The target is the thioredoxin domain of 5'-adenylylsulfate reductase-like 4, from Arabidopsis thaliana.

Target sequence: GVESDERPRFVAVTEGDERWLQIALDMIHKNKCDYVALLFYASWCPFSRSFRPSFDVISSLYSSIPHFAIKESSIKPSTLSKYGVHGFPTLLLLNSTMRARYRGTRMLDSLVAFYSDVTG

The site has two parts. One is the N-terminal stretch from G1 to F10, mostly loop, with a short strand at E3, S4 and D5. The other is a largely helical surface made of R49, S50, P53, S54, V57, S60 and L61 together with L108, D109, V112 and A113, bordered by the loop residues Y62 and R106.

The binder is a nanobody (VHH) of 119 residues, numbered sequentially along the chain and not by an antibody scheme.

Starting sequence: EVQLLESGGGEVQPGGSLRLSCAASGFTFSDSIMSWYRQAPGKQREWVSVILPSGITVYAESVKGRFTISRDNAKNTLYLQMSSLRAEDTAVYYCAKIEITDVDPIYYWGQGTLVTVKP

The predicted pose of the binder on its target:
């Protein structure tokens, strides 16, 4: 532990890969959760790096939603195309019937609005 | 230098109310993400509520409908109005400023104020 805490020790983001993406989809199909959040990112992309802290914070505010960060190098290009991921970062909120793509900035206000609009 | 000072804690009976205050200085308060966290004895610090510069508020499920976060930008003061208090709300309550950076979020913490809900 660090006495001057830079961030919460229990951030709810799971680092995922192809397998974790399938687990996330299974959680929805088995009604284990209403939504999952997927952040597709690339370590070589400055925009992905600058976005990640906002994703970490939003995950702690919407802790009932499982949050997964999926590195581009850990997933097949064909799978990225299947989900319409053509650039990084890409944030999706999924339920059993829809995929909502976040098109806003890394500003927390925009993220909260998106989550609230999607989840109702 | 960021400074946060909580006050308003105390002992209260179940079903009672308290209002916590957090006096802030050393930053532009109106532009900041402000939040309340709490920590019960022997447990990890948990998030309670957040208020954004826009005025948007978000609450943990355990406090929705009972707690109200607000801010007074003219007085650089963050508030938490707590009502319908329960034994499980007993904790040290911390005021927090959250700063989103390009690397990791930075959390600035107050000293905390104790709320005890007597059984």

All structures and outcomes here are computed, with each effect judged by a structure prediction model's interface score and nothing measured in a lab. Each candidate is one script-chosen mutation of the incumbent, the best design so far. The starting design, which the model cannot place on the target with confidence, is the first incumbent.

The first candidate carries I100->F in CDR3 and is inferior by the score. The mutation trades a branched aliphatic side chain for a larger, flat aromatic one. Neither version has a dependable pose, so no contacts are available to explain the drop.

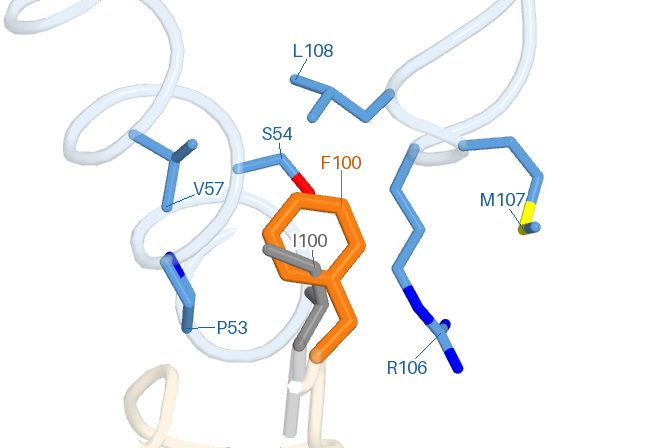
Binder mutation I100->F with target P53, S54, V57, R106, M107 and L108; in the close-ups the old side chain is gray, the new one orange and the target's residues blue. The close-ups each come from a single predicted structure, whose polar contacts are dashed; the text follows the consensus of the predictions, so the two can differ.

With S54->N in the binder's CDR2, predicted binding is weaker. Asparagine keeps the position polar but replaces a small hydroxyl with a bulkier amide. The nanobody's placement is uncertain before and after, which leaves the cause open, and serine stays.

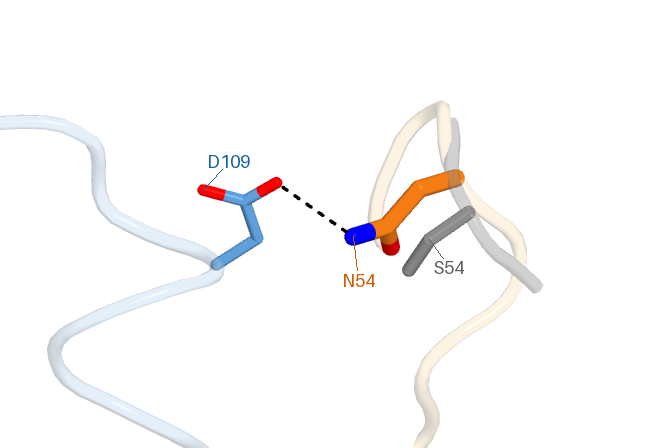
Binder mutation S54->N, shown with target D109.

V58->T, also in CDR2, makes the modelled interface deteriorate. Threonine has nearly the shape of valine, with a hydroxyl in place of one methyl group. The position may prefer a fully nonpolar side chain, though there is no reliable pose to check that against.

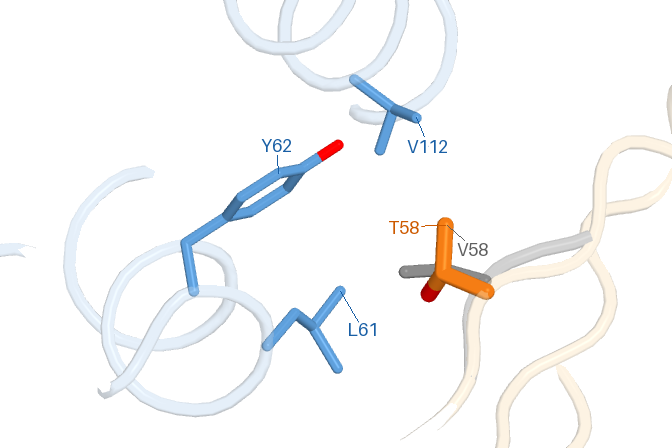
Binder mutation V58->T, with target L61, Y62 and V112.

The same exchange in CDR3, V103->T, leaves the score about level. This candidate does settle into a pose, in which T103 just grazes target P53. That brings no clear advantage, so the starting design remains the incumbent.

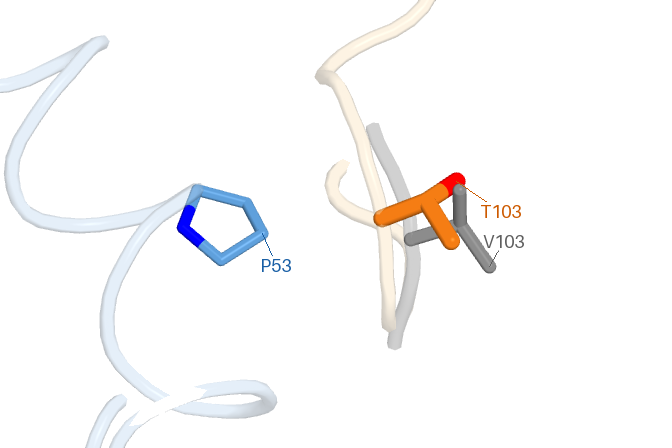
Binder mutation V103->T, drawn with target P53.

Next comes Y107->F in CDR3, and predicted binding is weaker. The ring is kept and only its hydroxyl is removed. Since the model is unsure where either design sits, the loss cannot be assigned to any particular hydrogen bond.

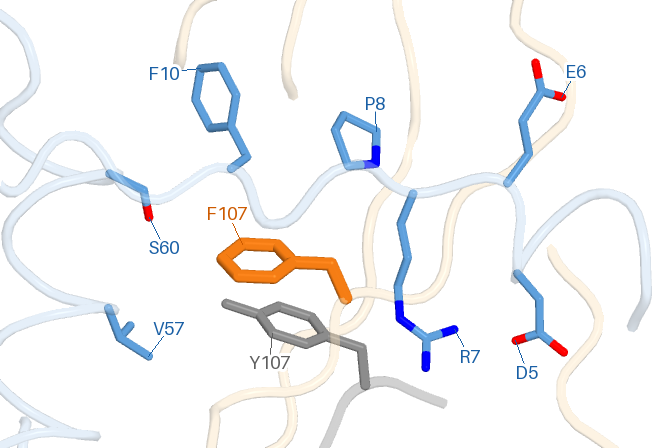
Binder mutation Y107->F, with target D5, E6, R7, P8, F10, V57 and S60.

At the same position, Y107->H is inferior to the incumbent by the score. Histidine offers a smaller, more polar ring, and the nanobody still finds no well-defined placement. Contacts give no explanation, and tyrosine is retained.

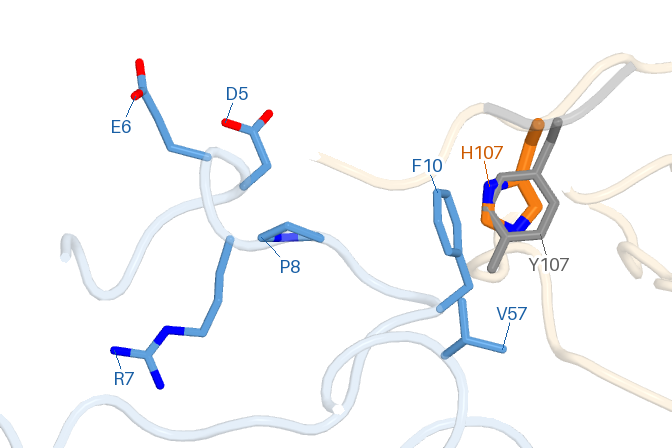
Binder mutation Y107->H, with target D5, E6, R7, P8, F10 and V57.

When CDR3 takes I100->Q, the modelled interface deteriorates. The pose is unresolved with either residue. Both a polar amide and a large aromatic ring have now fared worse than isoleucine, which suggests that a compact aliphatic side chain suits this position.

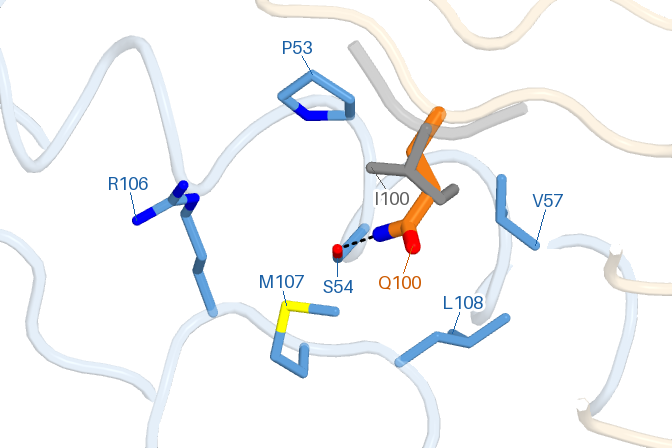
Binder mutation I100->Q, with target P53, S54, V57, R106, M107 and L108.

The candidate with V50->T in CDR2 is superior by the score. The nanobody now has a credible pose, with its T50 lightly touching target L61. So faint a contact hardly explains the gain, and the added hydroxyl may act indirectly, perhaps through the arrangement of the nanobody's own binding face. T50 is carried forward in the new incumbent.

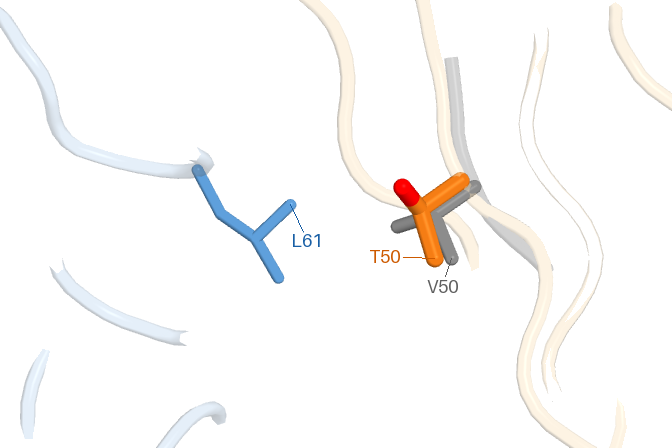
Binder mutation V50->T, shown with target L61.

On this background, Y107->I in CDR3 gives weaker predicted binding. In the incumbent, Y107 lies against P8 and F10 of the target's N-terminal stretch, whereas with isoleucine the model can no longer place the nanobody reliably. Aromatic rings pack well against proline and phenylalanine, and a shorter, branched side chain probably covers them less well. A ring alone is no guarantee, given the phenylalanine and histidine results in the starting design.

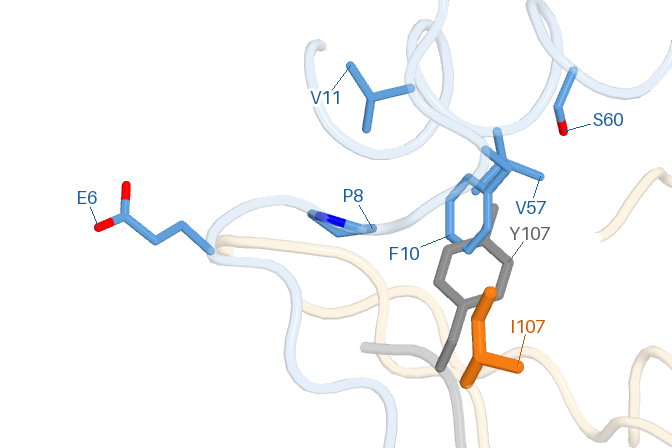
Binder mutation Y107->I, with target E6, P8, F10, V11, V57 and S60.

One residue earlier in CDR3, I106->M makes the modelled interface deteriorate. I106 rests against target E6, while methionine keeps no consistent contact with the target. A salt bridge between binder D104 and target R7 also disappears. The stiffer, branched isoleucine may hold this part of the loop in a way that flexible methionine does not, and it stays in the design.

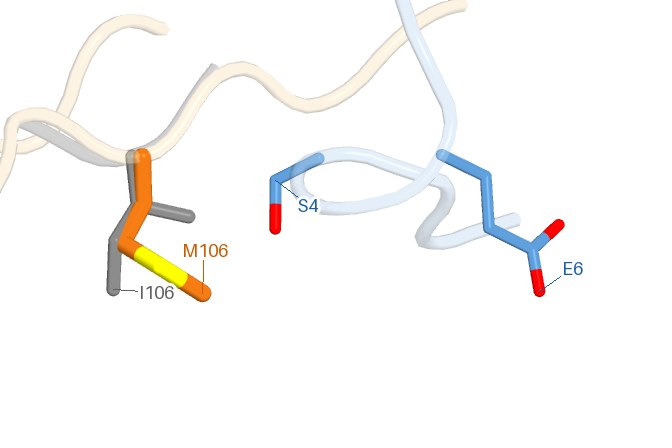
Binder mutation I106->M, with target S4 and E6.

With P105->V in CDR3, the modelled interface improves. Proline sits against target P53, D56 and V57, and valine keeps the nonpolar P53 and V57 while leaving D56. Elsewhere, binder D104 is no longer close to target D56, which separates two negative charges. Some packing is lost too, between binder I56 and target D109 and between binder I98 and target V57. A plausible reading is that removing proline's backbone constraint lets the loop shift, and that the relief of repulsion outweighs the lost packing. V105 joins T50 in the incumbent.

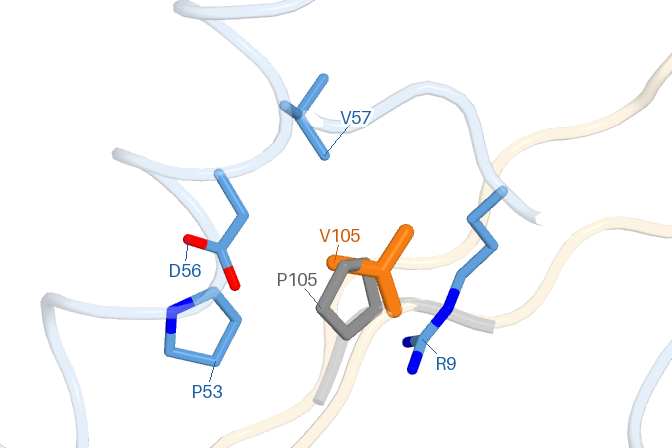
Binder mutation P105->V, with target R9, P53, D56 and V57.

In CDR2, I56->R makes predicted binding stronger. Isoleucine only brushes target D109 and V112, whereas arginine lies against V112 and A113. Its neighbours also engage, as binder T50 now packs against target L61 and binder S54 gains a backbone hydrogen bond to target D109. No salt bridge appears for R56, so the benefit may come from its long side chain reaching across the helix and from a closer seating of CDR2 as a whole. This candidate becomes the incumbent.

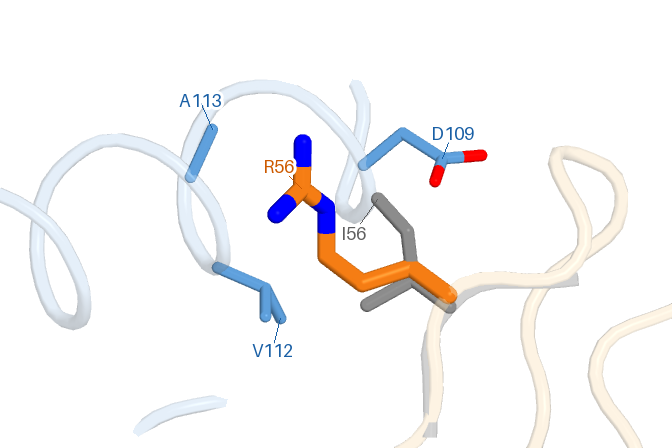
Binder mutation I56->R, with target D109, V112 and A113.

T50->V restores the original CDR2 residue, and the score is essentially unchanged. Both side chains pack against target L61, as their similar shapes would suggest. The hydroxyl that helped in the starting design seems dispensable once V105 and R56 are present. The incumbent keeps T50.

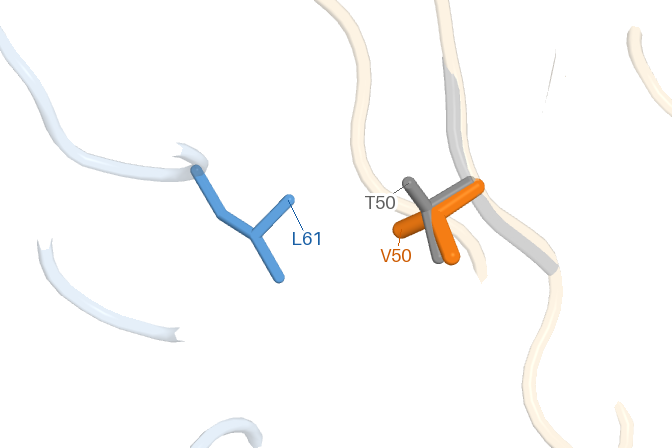
Binder mutation T50->V, shown with target L61.

Tried on the current incumbent, V103->T in CDR3 makes no appreciable difference to predicted binding. Valine and threonine each make only glancing contact with target P53. The matching outcomes on two backgrounds suggest a position at the rim of the interface that accepts either residue. V103 stays.

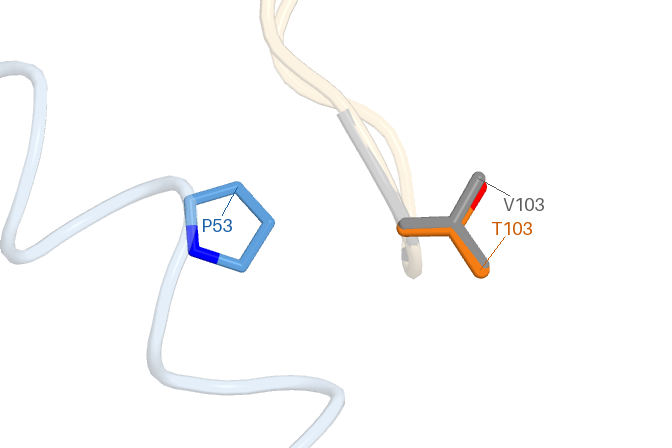
Binder mutation V103->T on the later background, with target P53.

L52->Y in CDR2 is far inferior by the score. Leucine nestles against target L108, D109 and V112, and with tyrosine the model loses confidence in the whole pose. The likely cause is that a long, rigid ring with a polar tip cannot fit where leucine meets the helix, so that CDR2 can no longer seat. L52 is retained.

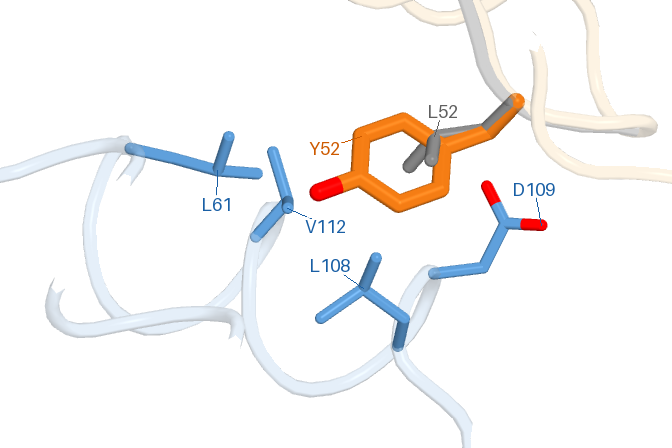
Binder mutation L52->Y, laid onto the incumbent's pose, with target L61, L108, D109 and V112.

D104->K reverses a charge in CDR3, and the modelled interface improves. By this stage the aspartate only skims target R7 and P53, and lysine likewise only skims E6 and P53. The new contacts arise elsewhere: binder Y107 forms a backbone-to-backbone hydrogen bond with target D5, binder Y108 packs against target S4, and framework residue L4 meets target V2. A positive charge may be more comfortable near the target's acidic E6 and D56, letting the N-terminal stretch settle against the nanobody, although K104 shows no salt bridge. The mutation is carried forward.

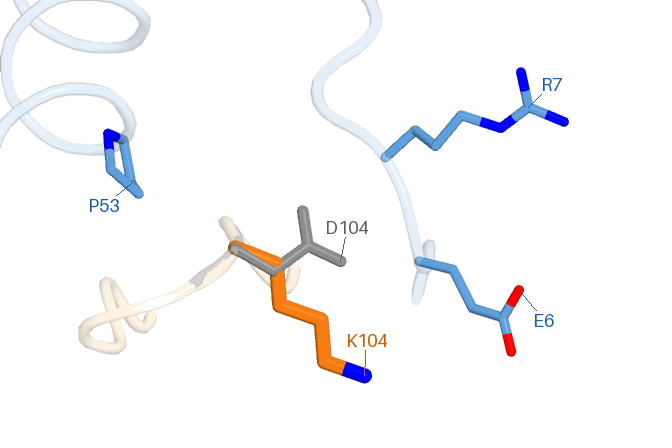
Binder mutation D104->K, with target E6, R7 and P53.

With K104 in place, Y107->F in CDR3 scores about the same as the incumbent. Phenylalanine preserves the packing against target P8 and F10. The backbone hydrogen bond to target D5 and the contact between binder L4 and target V2 both drop out, at no evident cost. In this background the six-membered ring appears to matter more than the hydroxyl, although the same mutation was unfavorable in the starting design. Y107 stays.

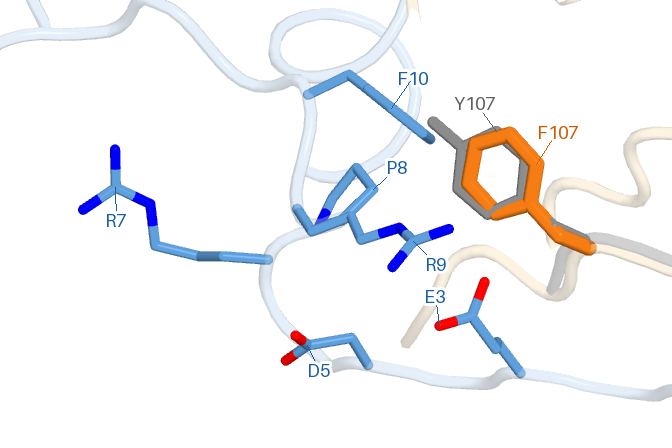
Binder mutation Y107->F on the later background, with target E3, D5, R7, P8, R9 and F10.

The best design overall combines V50->T, I56->R, D104->K and P105->V. It is far superior to the starting design by the score, and its interface is predicted with confidence.

Final sequence: EVQLLESGGGEVQPGGSLRLSCAASGFTFSDSIMSWYRQAPGKQREWVSTILPSGRTVYAESVKGRFTISRDNAKNTLYLQMSSLRAEDTAVYYCAKIEITDVKVIYYWGQGTLVTVKP

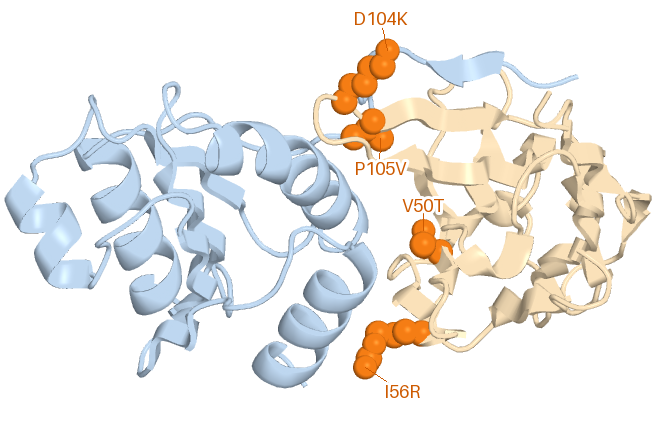
The whole final complex, with the target pale blue, the binder pale orange and the side chains that differ from the start as orange spheres.

The predictions favor a binder that covers the target's helical surface with mostly aliphatic side chains while also holding its N-terminal stretch. On the CDR2 side, binder L52 fits against target L108, D109 and V112, and binder V58 against Y62 and V112. The binder's small, polar S54 hydrogen-bonds to target D109, and its long R56 reaches V112 and A113. Target L61 is covered by binder W47 and position 50, where threonine or valine serves once the pose is established. From CDR3, I100 spans target P53, S54, V57 and L108, and V105 lies against P53 and V57.

Along the N-terminal stretch, the modelled interface relies on aromatic side chains and backbone pairing. Binder position 107 favors tyrosine against target P8 and F10, with phenylalanine tolerated in the final background. Framework residues Y37, R45 and W109 also gather around target F10, binder Y108 covers target V2 and S4, and the backbones of binder Y107 and W109 pair with target D5 and E3. The framework positions and Y108 are untested by mutation, so their roles rest on the predicted structure alone.

The predictions argue most strongly against a bulky tyrosine at binder position 52. They also disfavor phenylalanine or glutamine at 100, asparagine at 54, threonine at 58, methionine at 106, and isoleucine or histidine at 107, though several of these comparisons come from designs with no dependable pose. In the part of CDR3 near the target's E6 and D56, they favor lysine over aspartate at 104 and valine over proline at 105.